Q: A tryptophan stands out in a helix near the N-terminus of the target, an ABM domain-containing protein. The binder is a nanobody.

The target sequence is MKISNPDWILMANLTIVAHINAKEDQVELVKSELLKLIPPTLKEEGCLNYDLHQDNENPAHFMFYENWESRELWQQHSAGQPLKDFGAATEGAVEGIQIHEMTQIV

The starting nanobody is DVQLVESGGGLVQAGGSLRLSCAASGFTVRISVMYWGRQAPGKGREWVSGIAGSEGRIAYASSVKGRFTISRDNAKNTLYLQMNNLKPEDTALYYCAKLVRRARGEYDYWGQGTQVTVSS

Here is the predicted structure of the unmutated complex.
């Protein structure tokens, strides 16, 4: 048995599920601002995927499914300028955000 | 700019020890995935040992487990490889590397390497 490449020690160590609930009259604003997060986030070290979803039964409900190399790299993302810009652009437009930090089992 | 500078190689008798250093700049060692690799003359690159993340997850290739120890000094932003009980088959150019993963792919930054030669 041998360890043949660095990917063996590099597992996705953090899954993030983030729910964003927009105010009913702000859905299109929130959606457009969430979409702006994607290109810069995909370039960030440690971002393995960054997938935005909209709830089929509640259009005001959005969800990100994310995998990160580490919690520390996700924390750098969380403190980054793109998310600060999102917060400023959607001030007063979001009912709530709920973030779940999870570990992949299978 | 990511830069990696290895040092500490040399000529040593079988059974001897060496400590390799890798001075890093342009990124933080503490939170990164880093590893040591080696390339013997006429052979492909071989992964030797890695350390990852702030929790310090460590792994070794089976050929070096129990003889080599990877470590880091986060204050000096430096990666180390302590090599004990060296054998002639350990003769190689040793390099440190930083693995960068992004959604669009993976790539490594490598140093130029430091030569380790183990005489029988």
């Amino acid at each position: 048995m041998k360890i043949s490449n660095p990917d063996w020690i590099l597992m996705a160590n953090l899954t993030i599920v983030a729910h964003i609930n927009a105010k009913e009259d702000q859905v299109e604003l929130v959606k457009s601002e969430l979409l702006k997060l994607i290109p810069p986030t995909l370039k960030e070290e440690g971002c393995l995927n960054y997938d935005l979803h909209q709830d089929n039964e509640n259009p005001a409900h959005f969800m990100f499914y994310e995998n990160w190399e580490s919690r520390e790299l996700w924390q750098q993302h969380s403190a980054g300028q793109p998310l600060k810009d999102f917060g400023a652009a959607t001030e007063g437009a979001v009912e709530g955000i709920q973030i779940h930090e999870m570990t992949q089992i299978v | 700019d990511v830069q990696l500078v290895e040092s500490g190689g040399g000529l040593v008798q079988a059974g001897g020890s060496l400590r390799l250093s890798c001075a890093a700049s342009g990124f933080t060692v503490r939170i990164s995935v880093m590893y040591w690799g080696r390339q013997a003359p006429g052979k492909g690159r071989e992964w030797v040992s890695g350390i990852a993340g702030s929790e310090g997850r460590i792994a070794y290739a089976s050929s070096v487990k129990g003889r080599f120890t990877i470590s880091r000094d986060n204050a000096k932003n430096t990666l180390y490889l302590q090599m004990n009980n060296l054998k002639p088959e350990d003769t190689a150019l040793y390099y440190c590397a930083k693995l960068v993963r992004r959604a669009r792919g993976e790539y490594d930054y490598w140093g130029q390497g430091t030569q380790v030669t183990v005489s029988s």

How should I read the comparisons?

A: Every gain, loss or lack of effect is a computed estimate, as is every structure, and none is measured. Each candidate is made from the best design so far and compared with it. Numbering is sequential along each chain, with no antibody scheme.

Q: What does R102Y+A103L do in the binder's CDR3 loop?

A: It is predicted to weaken binding. The loop trades a positive charge for an aromatic ring and gains bulk next door. Neither this candidate nor the start can be placed reliably on the target, so contacts offer no explanation.

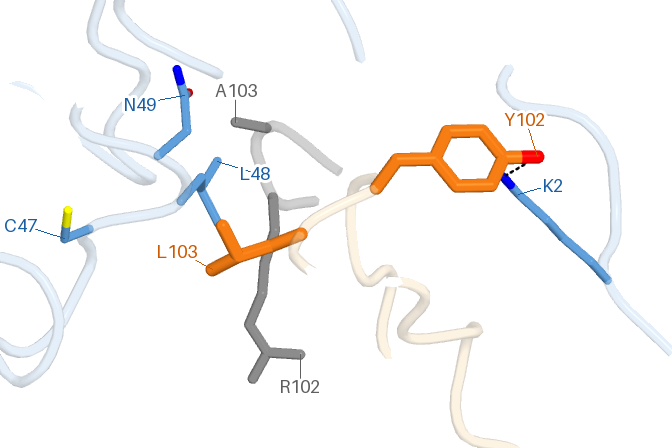
R102Y+A103L, with old side chains in gray, new ones in orange and target Lys2, Cys47, Leu48 and Asn49 in blue, the old binder overlaid on the new pose. These views use one predicted model apiece and draw its polar contacts as dashes; a bond that most other predictions lack is treated as absent in the text.

Q: And V33A+K98Q+L99Y?

A: Predicted binding is reduced. A CDR1 side chain shrinks, while the base of CDR3 loses a charge and gains a ring. With the docking uncertain, no one change can be blamed.

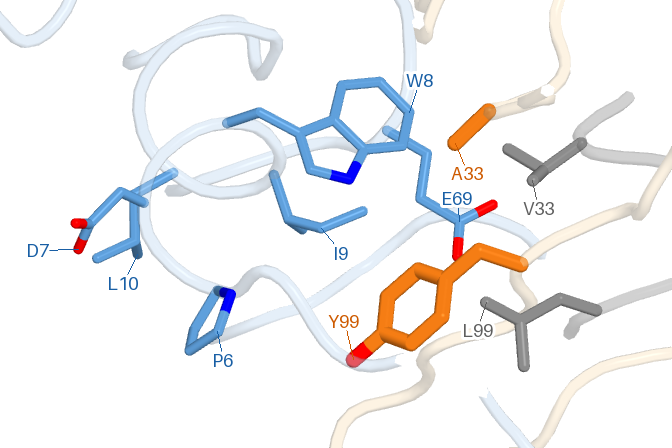
V33A and L99Y with target Pro6, Trp8, Leu10 and Glu69.

Q: What about V100Y alone?

A: This is a poorer predicted binder. A large aromatic may suit this CDR3 position less than compact valine, though there is no dependable structure to show it.

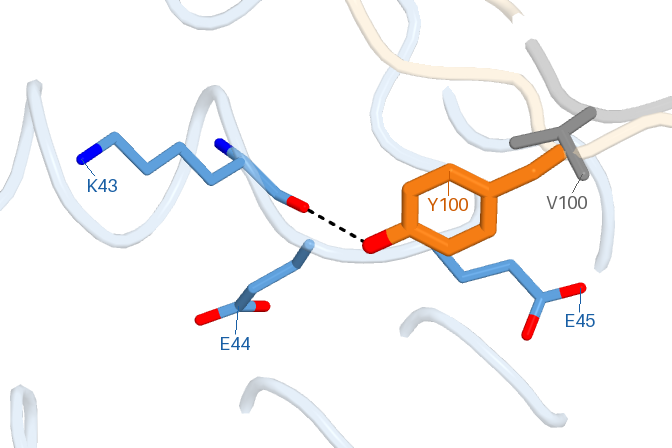
V100Y with target Lys43, Glu44 and Glu45.

Q: How does I31V+S54K fare?

A: The modelled interaction gets weaker. CDR1 loses a methyl group, and a small CDR2 hydroxyl gives way to a long, positive side chain. Their partners on the target are unresolved.

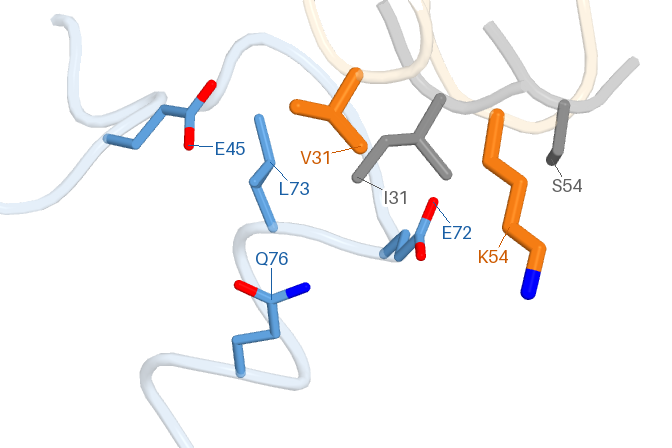
I31V+S54K with target Glu45, Glu72, Leu73 and Gln76.

Q: What happens with R30K?

A: Predicted binding is essentially unchanged, and the start stays the best design so far. Both side chains are long and positive, which may be why CDR1 tolerates the swap, but the pose remains uncertain.

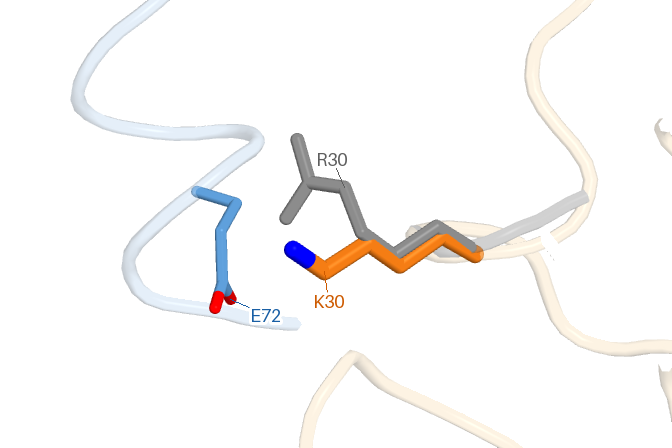
R30K with target Glu72.

Q: And V33W+Y35R+R57Y+R101K?

A: It is predicted to bind worse. Rings and positive charges are rearranged across the three binding loops, with no trustworthy contacts to separate their effects.

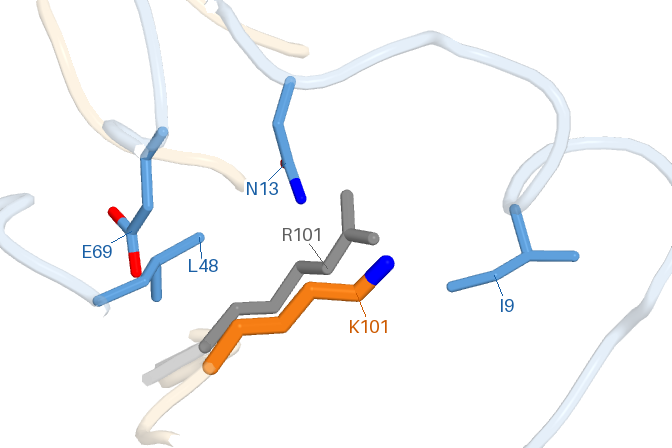
R101K with target Ile9, Asn13, Leu48 and Glu69, the old binder overlaid on the new pose.

Q: What comes of A52L+R57F+V100I+R102K?

A: Predicted binding is reduced. CDR2 becomes more hydrophobic and CDR3 takes two conservative swaps, yet the added nonpolar surface does not settle the binder into a clear position.

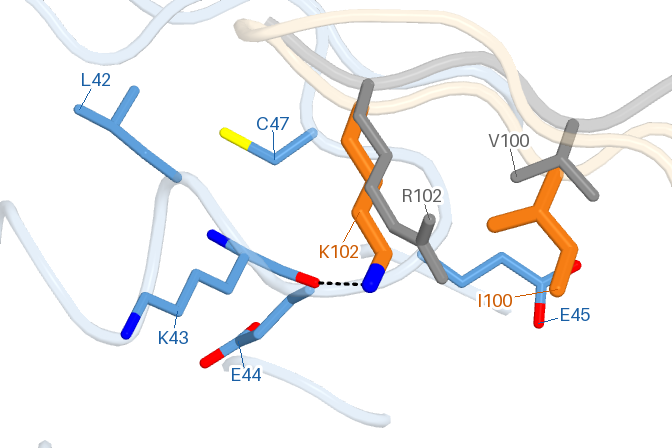
R102K and V100I with target Leu42, Lys43, Glu44, Glu45 and Cys47.

Q: How about I51M+A52W+R57N+V100M?

A: These changes are predicted to weaken binding. Like the previous candidate, this one enlarges binder Ala52 and replaces Arg57 and Val100. Some of those residues may be worth keeping, though the unsettled pose cannot say which.

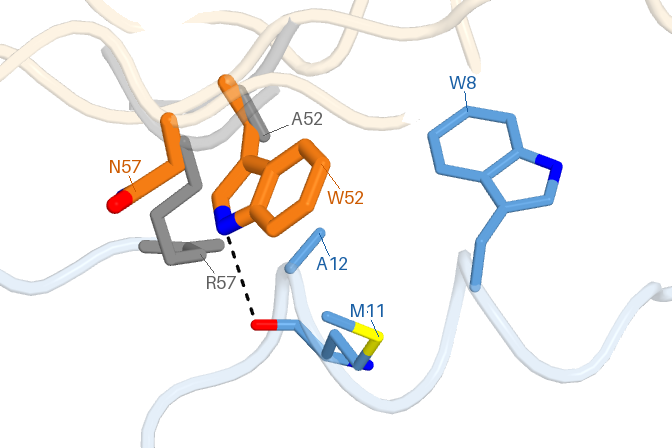
A52W and R57N with target Trp8, Met11 and Ala12, the old binder overlaid on the new pose.

Q: What does E106P do?

A: The modelled interaction gets weaker. Proline removes a negative charge and restricts the CDR3 backbone. Either could matter, and no reliable contacts decide between them.

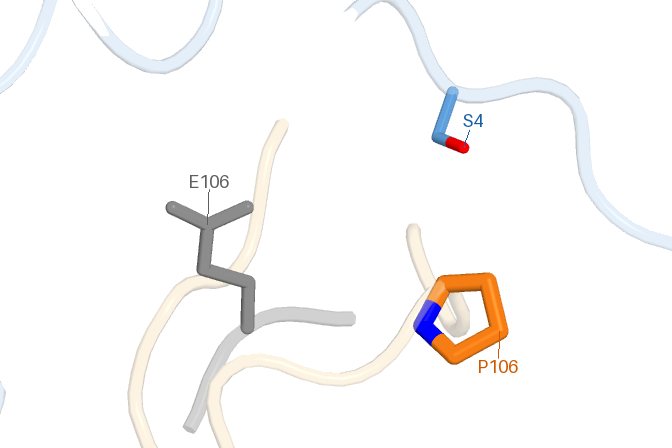
E106P with target Ser4, the old binder overlaid on the new pose.

Q: And E55S+K98Y+A103Y?

A: That makes a poorer predicted binder, again without a clear placement. Binder Lys98 and Ala103 are also replaced in earlier losing candidates, but always alongside other changes, so their importance is only a suspicion.

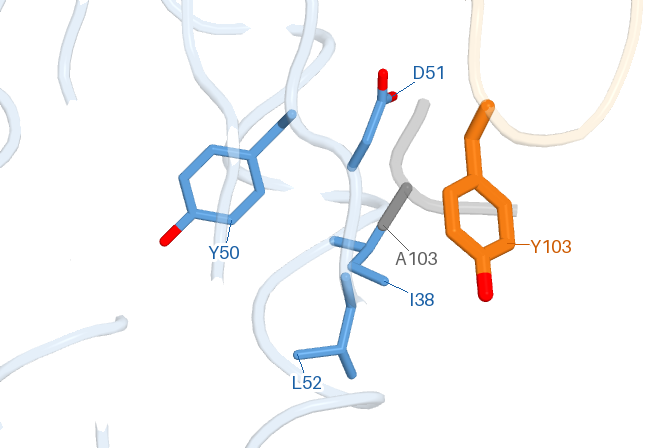
A103Y with target Ile38, Tyr50, Asp51 and Leu52, the old binder overlaid on the new pose.

Q: Where does I31H+V33W+R101F land?

A: It is predicted to bind worse, leaving the start in front. Rings enter CDR1 and CDR3 and a positive charge leaves, but the docking is too doubtful to supply a cause.

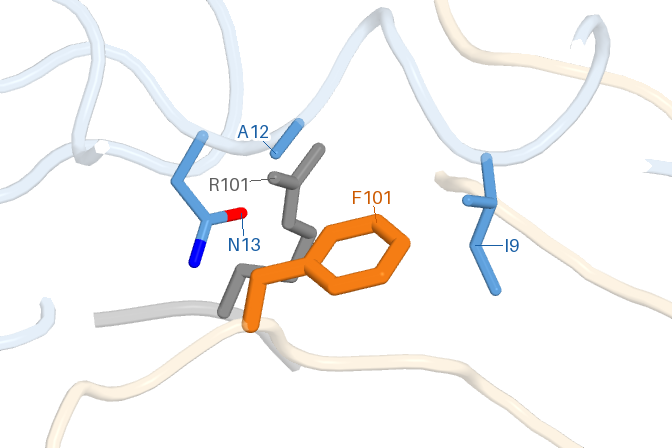
R101F with target Ile9, Ala12 and Asn13, the old binder overlaid on the new pose.

Q: What about I51L+D108M?

A: Predicted binding is greatly improved, and this becomes the best design so far. The binder now has a defined pose. Its Met108 in CDR3 rests against target Met1, while Leu51 in CDR2 only grazes target Trp8. A nonpolar side chain plausibly suits a methionine neighbour better than aspartate does. Still, the changes come together, and such modest contacts do not fully explain so large a gain.

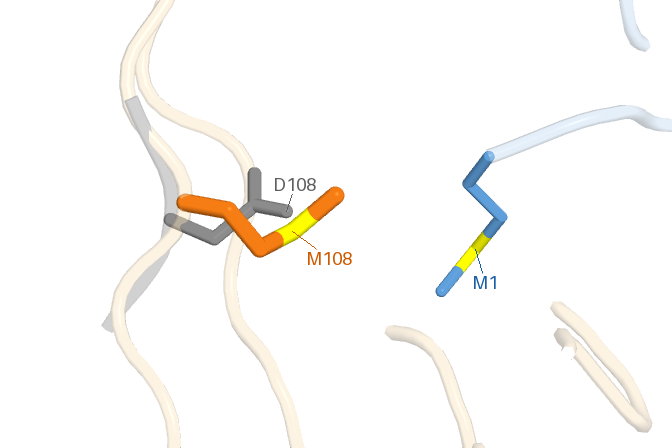
D108M with target Met1.

Q: On that design, what does V33I do?

A: It is predicted to strengthen binding and is carried forward. In CDR1, Val33 lies against target Trp8 and Met11, whereas Ile33 meets Glu69. Binder Tyr35 moves from target Trp8 to Leu10, binder Ala52 also reaches Leu10, and binder Arg57 hydrogen-bonds to that leucine's backbone. Binder Trp47 and Ala59 lose contact with target Ser4 and Trp8, respectively. One extra methyl group seems to reseat the surrounding surface, so the benefit may be spread over its neighbours.

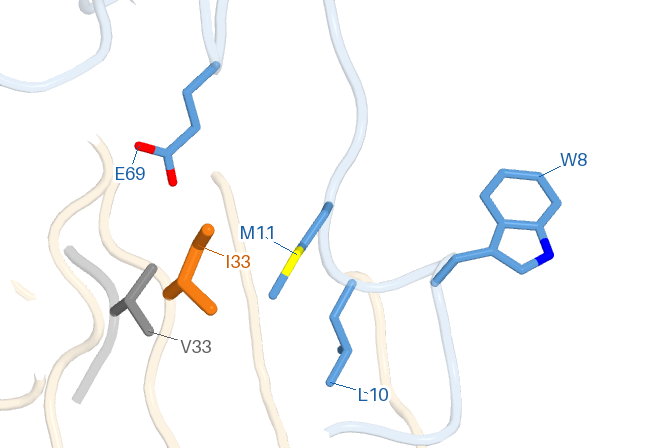
V33I with target Trp8, Leu10, Met11 and Glu69.

Q: How does I33K+I58D compare?

A: The modelled interaction gets much weaker, so neither change is kept. Binder Lys33 retains the contact with target Glu69, adds a salt bridge to it and reaches Trp8. In CDR2, however, Ile58 brushes target Ile9 and Leu10, while Asp58 has no lasting partner. Binder Arg57 loses its hydrogen bonds to the backbone of both residues, and Ala52 leaves target Leu10. The salt bridge apparently cannot repay that disruption, though either new charge could be responsible.

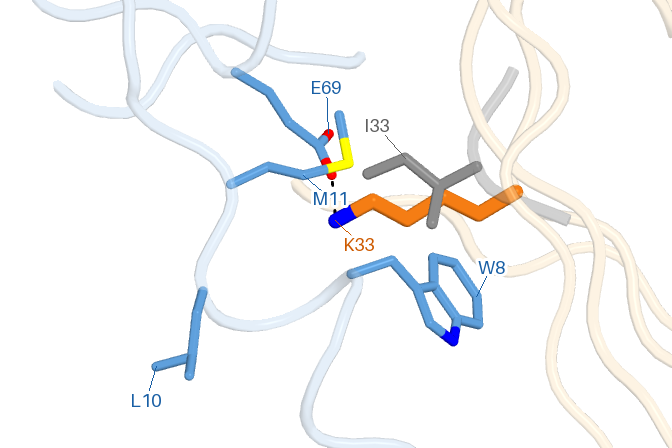
I33K with target Trp8, Leu10, Met11 and Glu69.

Q: And S54T+R102T+M108D?

A: This is a better predicted binder, and all three changes carry forward. Binder Thr102 keeps the arginine's packing against target Lys43 and Glu44 but loses its hydrogen bond to the Lys43 backbone. Binder Thr54 only skims target Glu72, to which serine hydrogen-bonds. Met108 has no stable partner by now, and the restored Asp108 lightly meets target Lys2.

The pose also shifts: binder Ile33 gains target Trp8, framework Trp47 trades target Pro6 for Asn5 and Trp8, and binder Tyr35 and Ala52 leave Leu10. Less positive charge near the target's lysines may help, but the contacts give no clear cause.

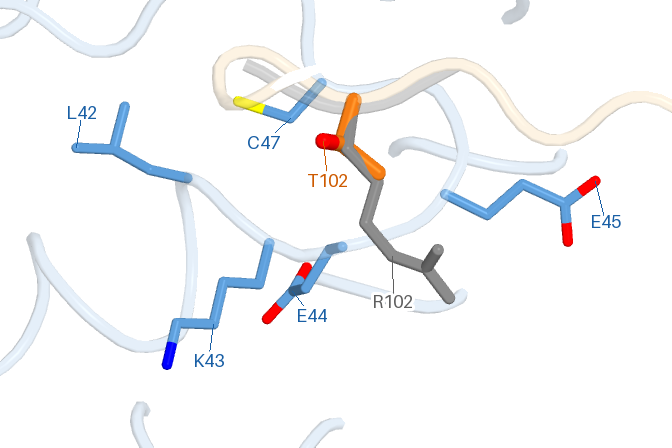
R102T with target Leu42, Lys43, Glu44, Glu45 and Cys47.

Q: What follows from T28P+G50A+L51I+T54S?

A: Predicted binding is improved, making this the best design so far. Binder Ser54 regains its hydrogen bond to target Glu72. Gly50 and Leu51 each graze target Trp8 beforehand; afterwards Ala50 brushes target Ile9 and Ile51 has no regular contact. CDR1 position 28 makes no lasting contact either way. Binder Ala52 leaves target Trp8, and Arg101 loses its packing and salt bridge with target Glu69. The restored hydrogen bond may contribute, as may a loop stiffened by proline, but neither is isolated.

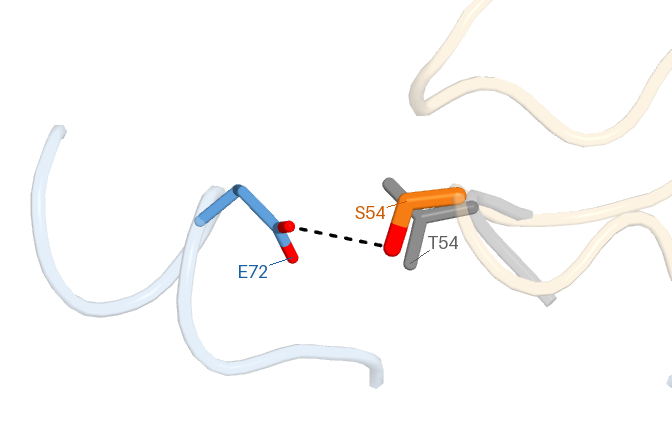
T54S with target Glu72.

Q: What about S32L+I33L+L99P+R101K?

A: It is predicted to bind far worse and is set aside, with no defined pose surviving. Beforehand, binder Ser32 skims target Glu45, Ile33 rests on Glu69, and Leu99 lightly touches Asn5 and Leu10. Binder Arg101 lies against target Leu10 and Leu48, hydrogen-bonds to the Leu10 backbone and pairs its own backbone with Gly46. Lysine lacks arginine's broad hydrogen-bonding tip, and proline may distort CDR3, but the two new leucines could also be at fault.

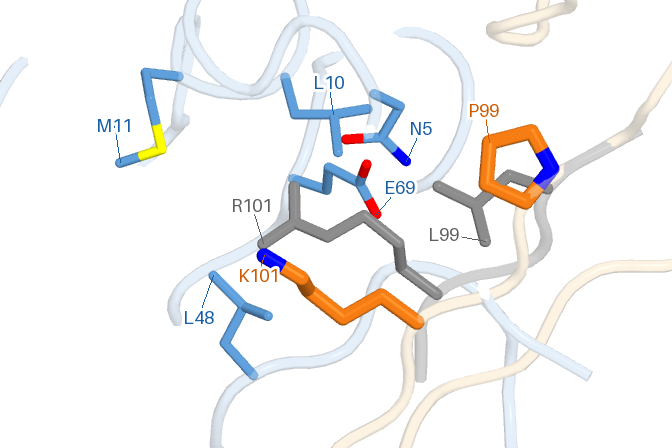
R101K and L99P with target Asn5, Leu10, Met11, Leu48 and Glu69.

Q: Which design is best overall?

A: The one carrying T28P+V33I+G50A+R102T relative to the start, with positions 51, 54 and 108 back at their original residues. It is predicted to bind far better than the start, through a confidently modelled interface.

Its sequence is DVQLVESGGGLVQAGGSLRLSCAASGFPVRISIMYWGRQAPGKGREWVSAIAGSEGRIAYASSVKGRFTISRDNAKNTLYLQMNNLKPEDTALYYCAKLVRTARGEYDYWGQGTQVTVSS

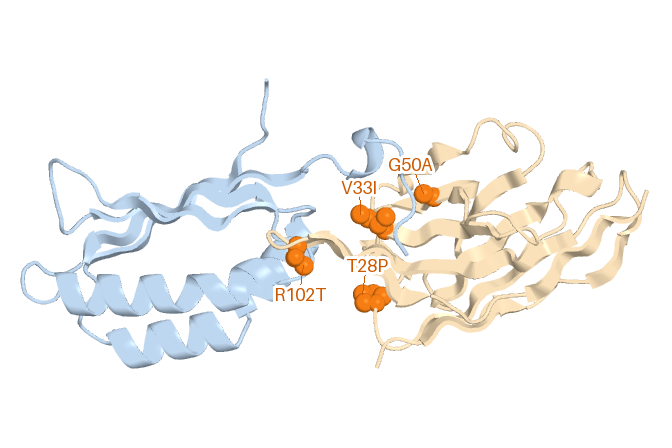
The whole final complex, with the target pale blue, the binder pale orange and side chains that differ from the start as orange spheres.

Q: So what does this target want from a binder?

A: The predictions favor a CDR3 that pairs backbone to backbone with the target: binder Arg101 with Gly46, Ala103 with Leu42 and Cys47, and Arg104 with Leu42. Arg101 also packs against two target leucines, while compact Val100 and Thr102 cover target Lys43 through Glu45.

Polar target residues meet complementary partners. Binder Lys98 forms a salt bridge with Glu45, Arg30 and Ser54 engage Glu72, and Glu55 hydrogen-bonds to Asn13. Branched, nonpolar Ile31 and Ile33 rest against target Glu72 and Glu69, and isoleucine over valine at 33 is the only gain traced to a single change.

Along the target's N-terminal stretch, binder aromatics Tyr35 and Trp47 cover Ile3, Arg45 meets Met1, small Ala52 fits against Ile9, and Arg57 and Ala59 lie on Trp8.

The predictions disfavor tyrosine at binder position 100 and proline at 106. Less certainly, since the evidence comes from combined changes, they argue against bulk at 52 or 103, new charges at 33 and 58, and replacing Arg57, Lys98, Leu99 or Arg101.